# A nanobody against a MerR-type helix-turn-helix domain

A glutamate on one of the target's helices sat beside an aromatic strand surface, offering charge and hydrogen bonds right next to a place for nonpolar packing. The target was an HTH merR-type domain-containing protein from Rhodobacterales, and the binder a 123-residue nanobody. All structures and binding outcomes here were computed, not measured.

Target sequence: MSKHPPITAERFDQTFMATEKLWGLEAIAAACGVSVQTVRRWHRQGLAPITKPDGKRFFAFRSEIINWLKGN

Starting nanobody: QVQLVESGGGLVQAGGSLRLSCAASGSISNVFWMGWYRQAPGKERELVAAITRSGGTNYADSVKGRFTISRDNAKNTVYLQMNSLKPEDTAVYYCNFRRILRSPSDTGNNDYWGKGTPVTVSS

Predicted complex (target, then binder):
């Protein structure tokens, strides 16, 4: 019998929803499976749904990134 | 050429409500971000609320529970319902739309701002 899983389905859903807001290049890069440099380039080119809402930190909604990666 | 037009601002007593609207004067494709910002005299402009085409929202801590951002099904129109207004909410409110460029050859702007609508909350 394996050890108890650390996360239940309900906690996984809550954790996934808590990551919908991606603050910073590292969070966006991790969510997309790309380098921080790639995320910075995407923002510079205006081709991805990434913004700096306070003029300082990069920000994206995970759902918008997923939608964009699917070609939408 | 395309402009954002805000409406609904004005003078209101503390505890009152206002509803701001923002619409584009023409068509803007691929809008992913519709936001409200505000700037009080002597302060930096700050994000108040934003909504995306997929419905995700973000609010400044100072307005959570009092302000609600929404958009209509036709897209490219965004609203800000402001309840329980406080004198600290006095500012010029600006709407902002951001879009994704279709390709590197897309020559249009990806960032649109309105001229602002003043809101004054008296005590």
């Amino acid at each position: 019998m394996s050890k108890h899983p650390p996360i239940t389905a309900e906690r996984f859903d809550q954790t996934f929803m808590a990551t919908e807001k991606l603050w910073g290049l590292e969070a966006i890069a991790a969510a997309c499976g790309v380098s921080v440099q790639t995320v910075r380039r995407w923002h510079r080119q205006g081709l991805a749904p990434i913004t700096k809402p306070d003029g300082k930190r990069f920000f994206a909604f995970r759902s918008e990134i997923i939608n964009w990666l699917k070609g939408n | 050429q395309v402009q954002l037009v805000e409406s609904g601002g004005g003078l209101v007593q503390a505890g009152g409500s206002l509803r701001l609207s923002c619409a584009a004067s023409g068509s803007i494709s691929n809008v992913f971000w519709m936001g409200w910002y505000r700037q009080a005299p002597g302060k930096e402009r700050e994000l108040v609320a934003a909504i995306t085409r997929s419905g995700g929202t973000n609010y400044a801590d100072s307005v959570k529970g009092r302000f609600t951002i929404s958009r209509d099904n036709a897209k490219n129109t965004v609203y800000l319902q402001m309840n329980s207004l406080k004198p600290e909410d006095t500012a010029v409110y600006y709407c902002n739309f951001r879009r994704i460029l279709r390709s590197p050859s897309d020559t249009g702007n990806n960032d649109y701002w309105g001229k602002g609508t003043p809101v004054t909350v008296s005590s």

Numbering runs sequentially along each chain, and all mutations are in the nanobody. At the start, CDR2 gathered around that glutamate, target E64. W33 of CDR1 lay against target T51, P53, F59 and F61, while CDR3 followed the target loop from G46 to T51. Each variant was compared with the reference, the best design up to that point.

## CDR2 and the helix glutamate

With R53D, predicted affinity fell steeply. The arginine had packed against target E64, formed a salt bridge with it and hydrogen-bonded to it through the backbone. The aspartate variant had no reliable pose, plausibly because it put a negative charge beside another.

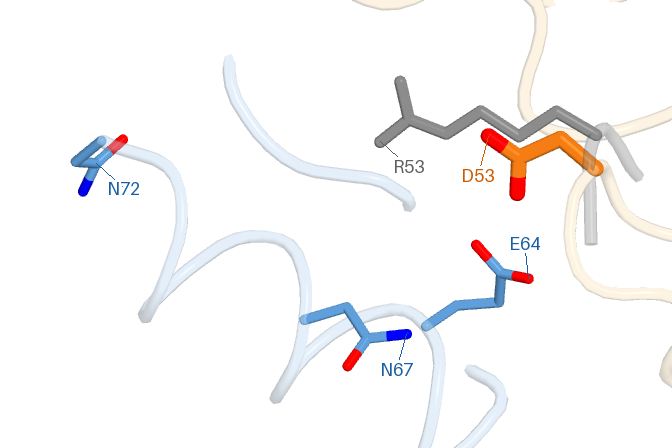
R53D near target E64, N67 and N72, with the old side chain gray, the new one orange and target residues blue. In every panel, a dashed line is a polar contact in that particular model; some don't hold up in repeat predictions, and the text doesn't count them.

T52L+P104L also brought a large fall in predicted affinity. T52 had packed on target F61 and E64 and hydrogen-bonded to the latter, while P104 had touched target L47. Leucine at 52 adds bulk and removes a hydroxyl, but with two changes and no dependable pose, the cause was unclear.

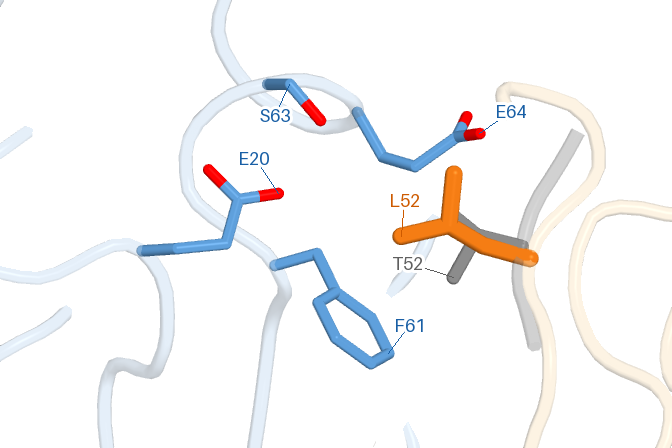
T52L beside target F61, S63 and E64.

Predicted affinity rose with T52S+L101M, which became the reference. S52 still packed on target F61 and E64, though without the hydrogen bond, and M101 kept leucine's packing and backbone hydrogen bond with target G46. Nearby, binder S54 traded side-chain bonds to target S63 and E64 for one to N67. These shifts did not clearly explain the gain or assign it to either mutation.

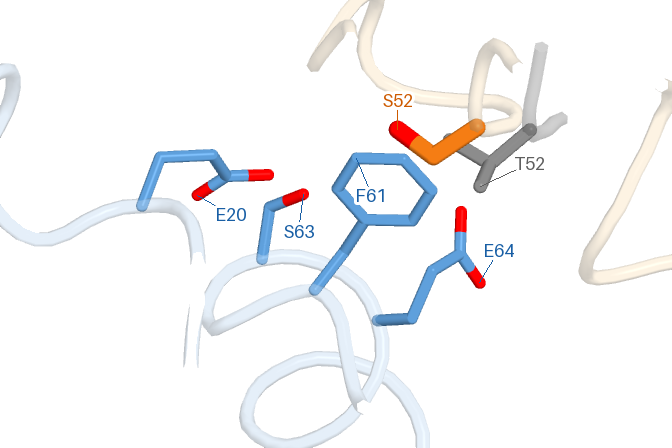
T52S beside target F61, S63 and E64.

S52L+R98V+M101L sent predicted affinity far down, leaving no trustworthy pose. Leucine had already been tolerated at 101, so suspicion rested on the larger residue at 52 and the loss of R98, which had hydrogen-bonded to target T51 and the K52 backbone.

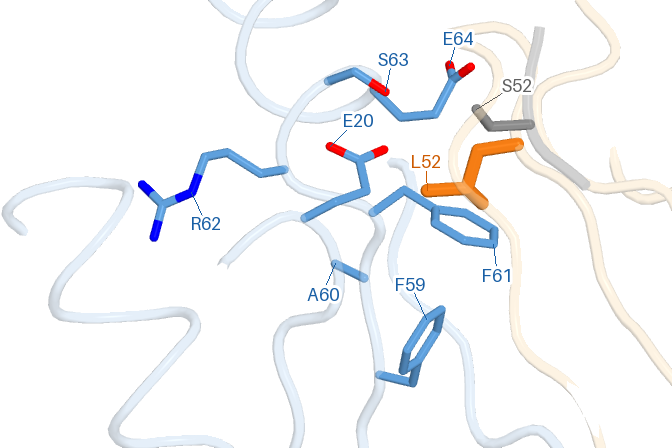
S52L near target F61 and E64, with the variant laid onto the earlier design's pose.

## CDR1 and CDR3 along the target loop

F32Y+S52A+R98L left predicted affinity about level, and the reference stayed. Y32 retained target P49 and E64 but lost I50 and T51. A52 packed as serine had, and L98 replaced arginine's hydrogen bonds with packing on target T51. New framework packing on target P53 and F61 may have offset the lost bonds.

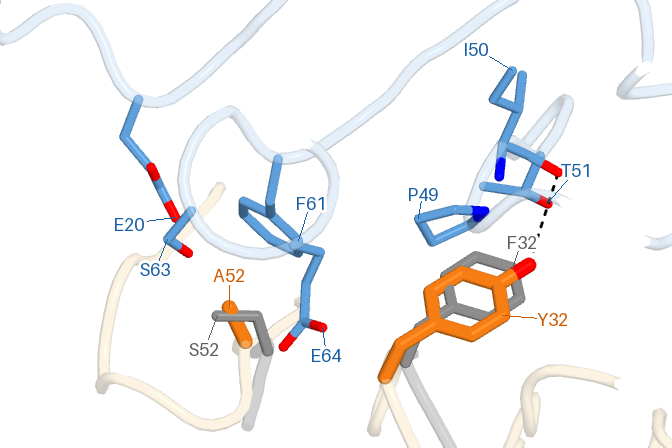
F32Y and S52A with target P49, I50, T51, F61 and E64.

P104L alone raised predicted affinity and was carried forward. The proline had no steady contact in the reference, whereas leucine packed on target L47, and binder S54 regained a hydrogen bond to target E64. The longer nonpolar side chain probably suited that leucine partner. In hindsight, T52L was the likelier culprit in the earlier pair.

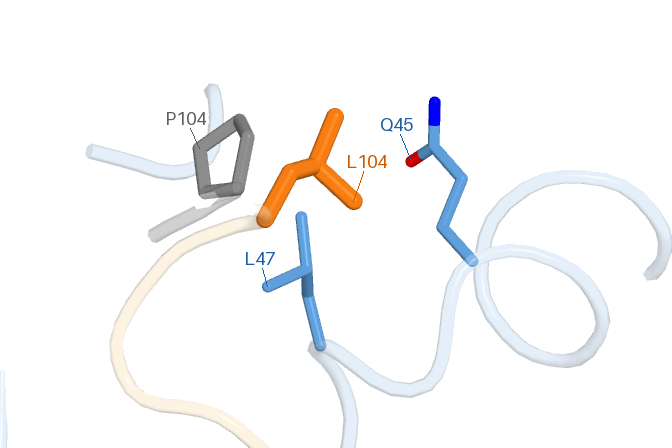
P104L beside target Q45 and L47.

For F32L+R53G+R102L, predicted affinity dropped sharply and no convincing pose emerged. R102 had only grazed target L47, but F32 had covered target P49, I50 and T51, and R53 had paired with E64. Losing the ring, the salt bridge or both could account for the fall.

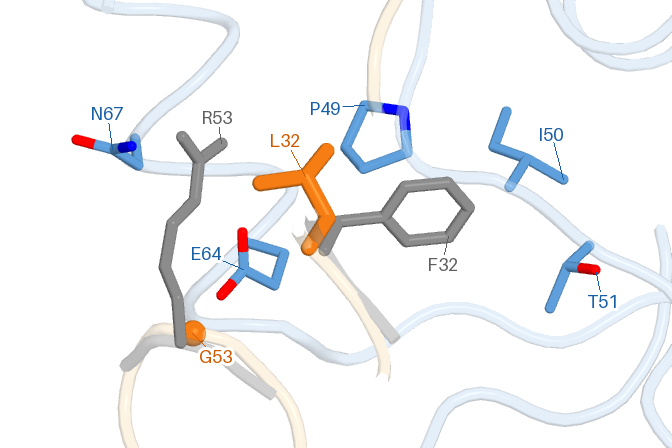
F32L and R53G near target P49, I50, T51 and E64, with the variant laid onto the earlier design's pose.

## The aromatic strand surface and its edges

W33F+S52L+S103T produced a large fall in predicted affinity, with no settled pose. S103 had scarcely reached target L47. Phenylalanine offers less surface than the tryptophan that spanned target T51, P53, F59 and F61, while leucine could not make the hydrogen bond S52 now had with target E64. Their effects could not be separated.

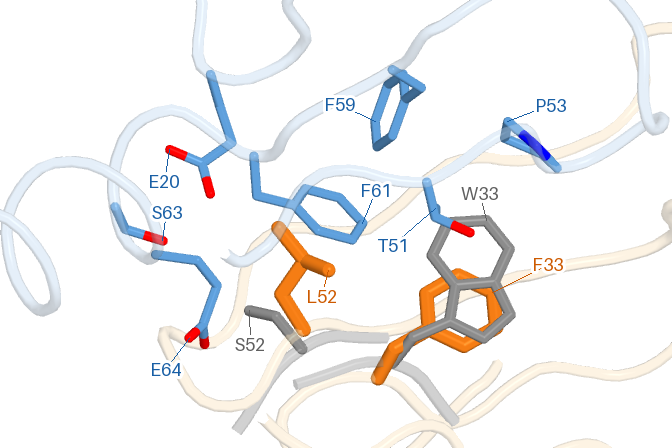
W33F and S52L near target P53, F59, F61 and E64, with the variant laid onto the earlier design's pose.

Predicted affinity fell heavily with F32A+I51L+S54Y, which could not be placed reliably. I51 had only brushed target F61. More likely causes were alanine's removal of the ring from target P49, I50 and T51, and a bulky tyrosine where S54 had hydrogen-bonded to target E64.

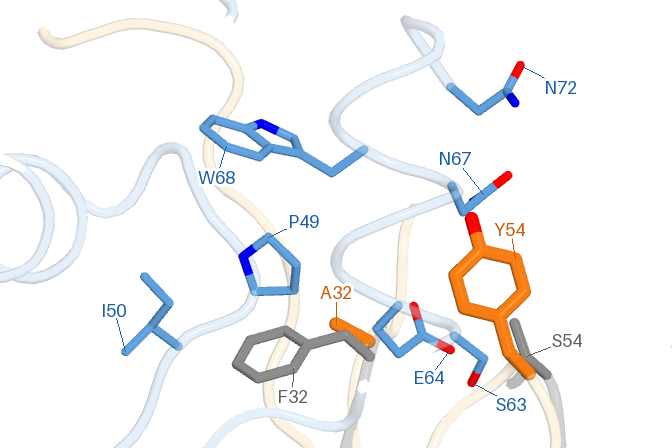
S54Y and F32A near target P49, I50, S63 and E64, with the variant laid onto the earlier design's pose.

W33Y+S52K likewise lowered predicted affinity greatly and gave no credible pose. Lysine might have complemented target E64, but it may be too long for serine's place against target F61. Tyrosine also shrank the ring system at 33, so neither mutation could be blamed alone.

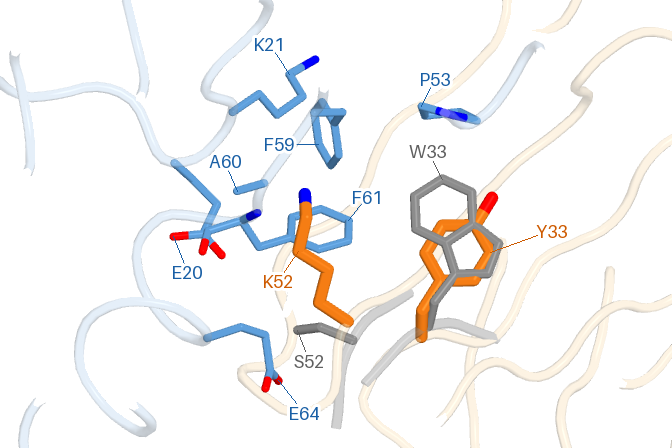
W33Y and S52K near target P53, F59, F61 and E64, with the variant laid onto the earlier design's pose.

With S52L+N58I+M101P, predicted affinity was again far lower. This time there was a pose: L52 packed on target F61 and E64 without the hydrogen bond, and I58 kept target K21 but shifted from F61 to F59. P101, lacking an amide hydrogen, lost the backbone bond to target G46. Binder W33 also came off target F61, hinting that the central packing was disturbed.

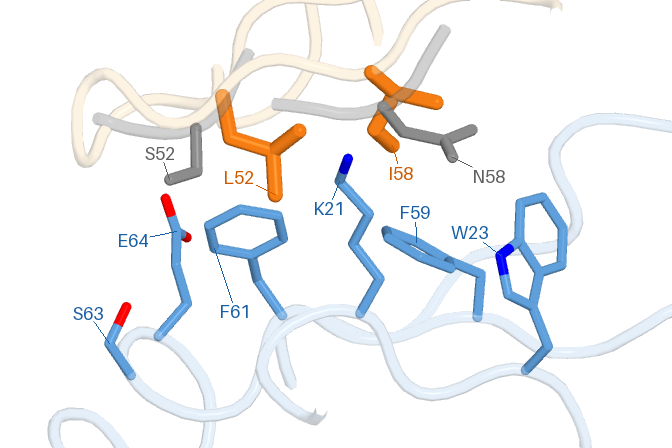
N58I and S52L with target K21, F59, F61 and E64.

## CDR3 against the target loop

R98K+R102G+L104E made little difference to predicted affinity and was not kept. K98 packed on target T51 without arginine's hydrogen bonds, and neither G102 nor E104 held a steady contact. Given the earlier gain from L104, the contacts did not explain why losing its packing on target L47 cost so little.

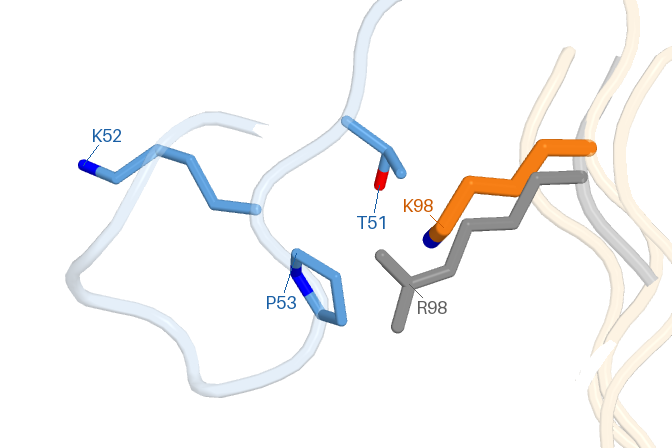
R98K beside target T51, K52 and P53.

Predicted affinity held steady with I100V, so the reference stood. Valine packed on target L47, A48 and P49 just as isoleucine had, suggesting that the extra carbon was dispensable.

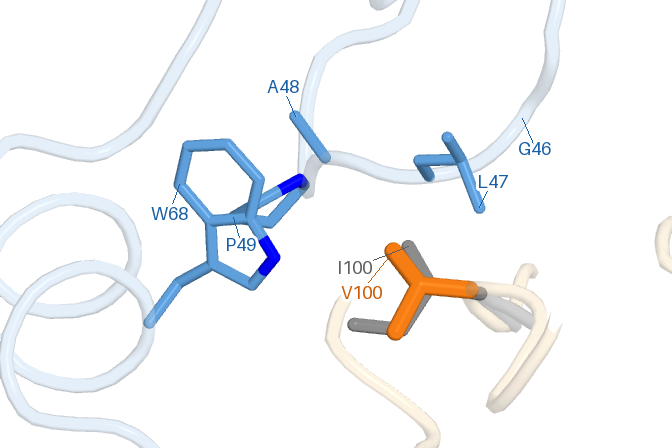
I100V against target L47, A48 and P49.

S52T+R98V+I100L cut predicted affinity severely. T52 preserved serine's contacts, but V98 lost steady contact with the target, and L100 kept target A48 and P49 while losing L47. Binder M101 left target L47 too. A loosened CDR3 was a reasonable inference: unlike leucine or lysine at 98, valine apparently could not reach target T51.

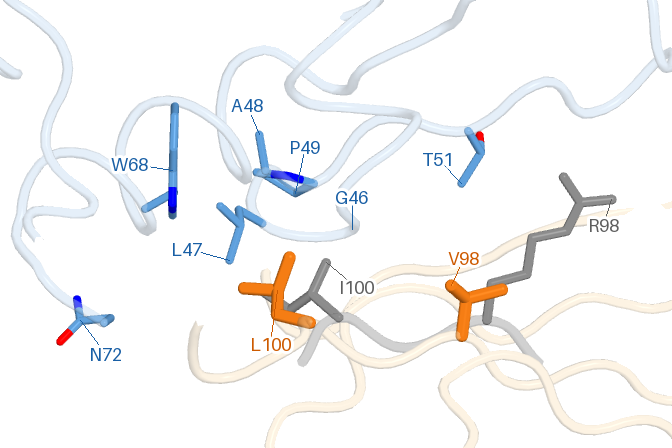
I100L and R98V near target L47, A48, P49 and T51.

## The margins of the interface

G56Q caused a clear fall in predicted affinity. Glycine had hardly met target E20 and F61, and glutamine packed on both. However, binder S52 and the S54 backbone lost hydrogen bonds to target E64, as did binder Y37 to the target P53 backbone. The long side chain seemed to gain contact by displacing its neighbors.

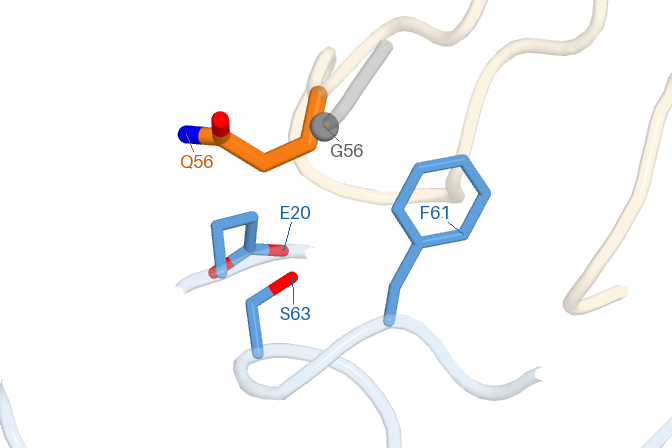
G56Q beside target E20, F61 and S63.

Predicted affinity rose with G56S+I100V+M101R, making this the reference. S56 packed on target E20 and F61 and hydrogen-bonded to E20 and S63, apparently fitting where glutamine had been too large. V100 kept isoleucine's contacts. R101 gave up packing on target L47 but retained the G46 contacts and added a hydrogen bond to the target Q45 backbone. Since I100V alone had been neutral, the gain probably came from S56, R101 or both.

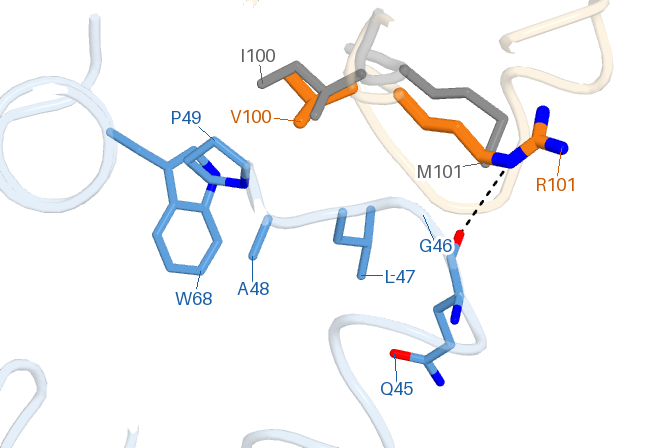
I100V and M101R along target Q45, G46, L47, A48 and P49.

D111E left predicted affinity essentially unchanged and was not adopted. Neither acidic side chain made steady contact with the target.

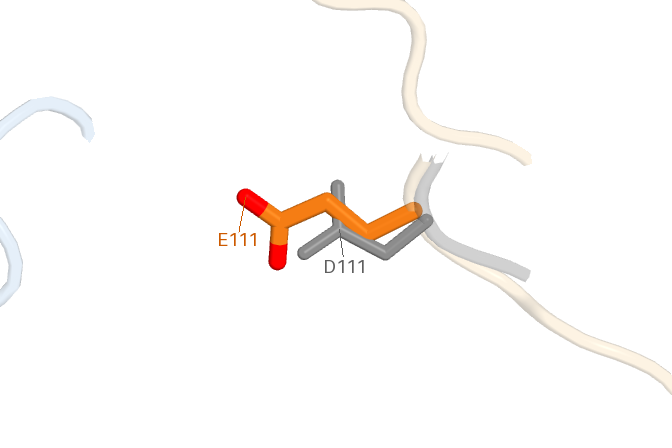
D111E, with no target residue close enough to be drawn.

## What this target wants

The best design carried T52S+G56S+I100V+L101R+P104L. Its predicted affinity was far above that of the start, and its interface was modelled with confidence.

Final nanobody: QVQLVESGGGLVQAGGSLRLSCAASGSISNVFWMGWYRQAPGKERELVAAISRSGSTNYADSVKGRFTISRDNAKNTVYLQMNSLKPEDTAVYYCNFRRVRRSLSDTGNNDYWGKGTPVTVSS

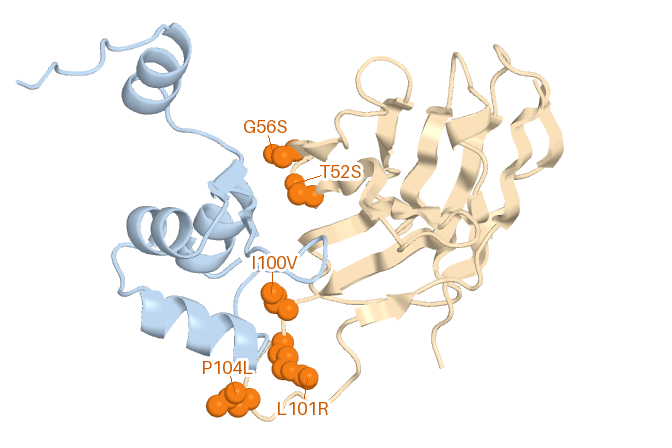
The final complex, with the target pale blue, the binder pale orange and side chains that differ from the start as orange spheres.

The predictions favored an aromatic core, with binder W33 across target T51, P53, F59 and F61, and binder F32 on target P49, I50 and T51. Tyrosine was tolerated at 32 in one combination. Beside this core they favored small hydroxyl side chains at binder 52, 54 and 56, hydrogen-bonding to target E64, S63 and E20. Arginine remained the choice at 53, although only its backbone bond to target E64 persisted in the final model.

In CDR3, the predictions favored a side chain at 98 long enough to reach target T51, and valine or isoleucine at 100 against target L47, A48 and P49. Position 101 did best with a backbone able to bond to target G46, with arginine also reaching target Q45. Leucine at 104 helped, but was not indispensable.

The clearest things to avoid, each tested alone, were aspartate at 53 and glutamine at 56. Leucine or lysine at 52, tyrosine at 54, smaller side chains at 32 or 33, valine at 98 and proline at 101 appeared only in combinations with much lower predicted affinity, so the case against each was less direct.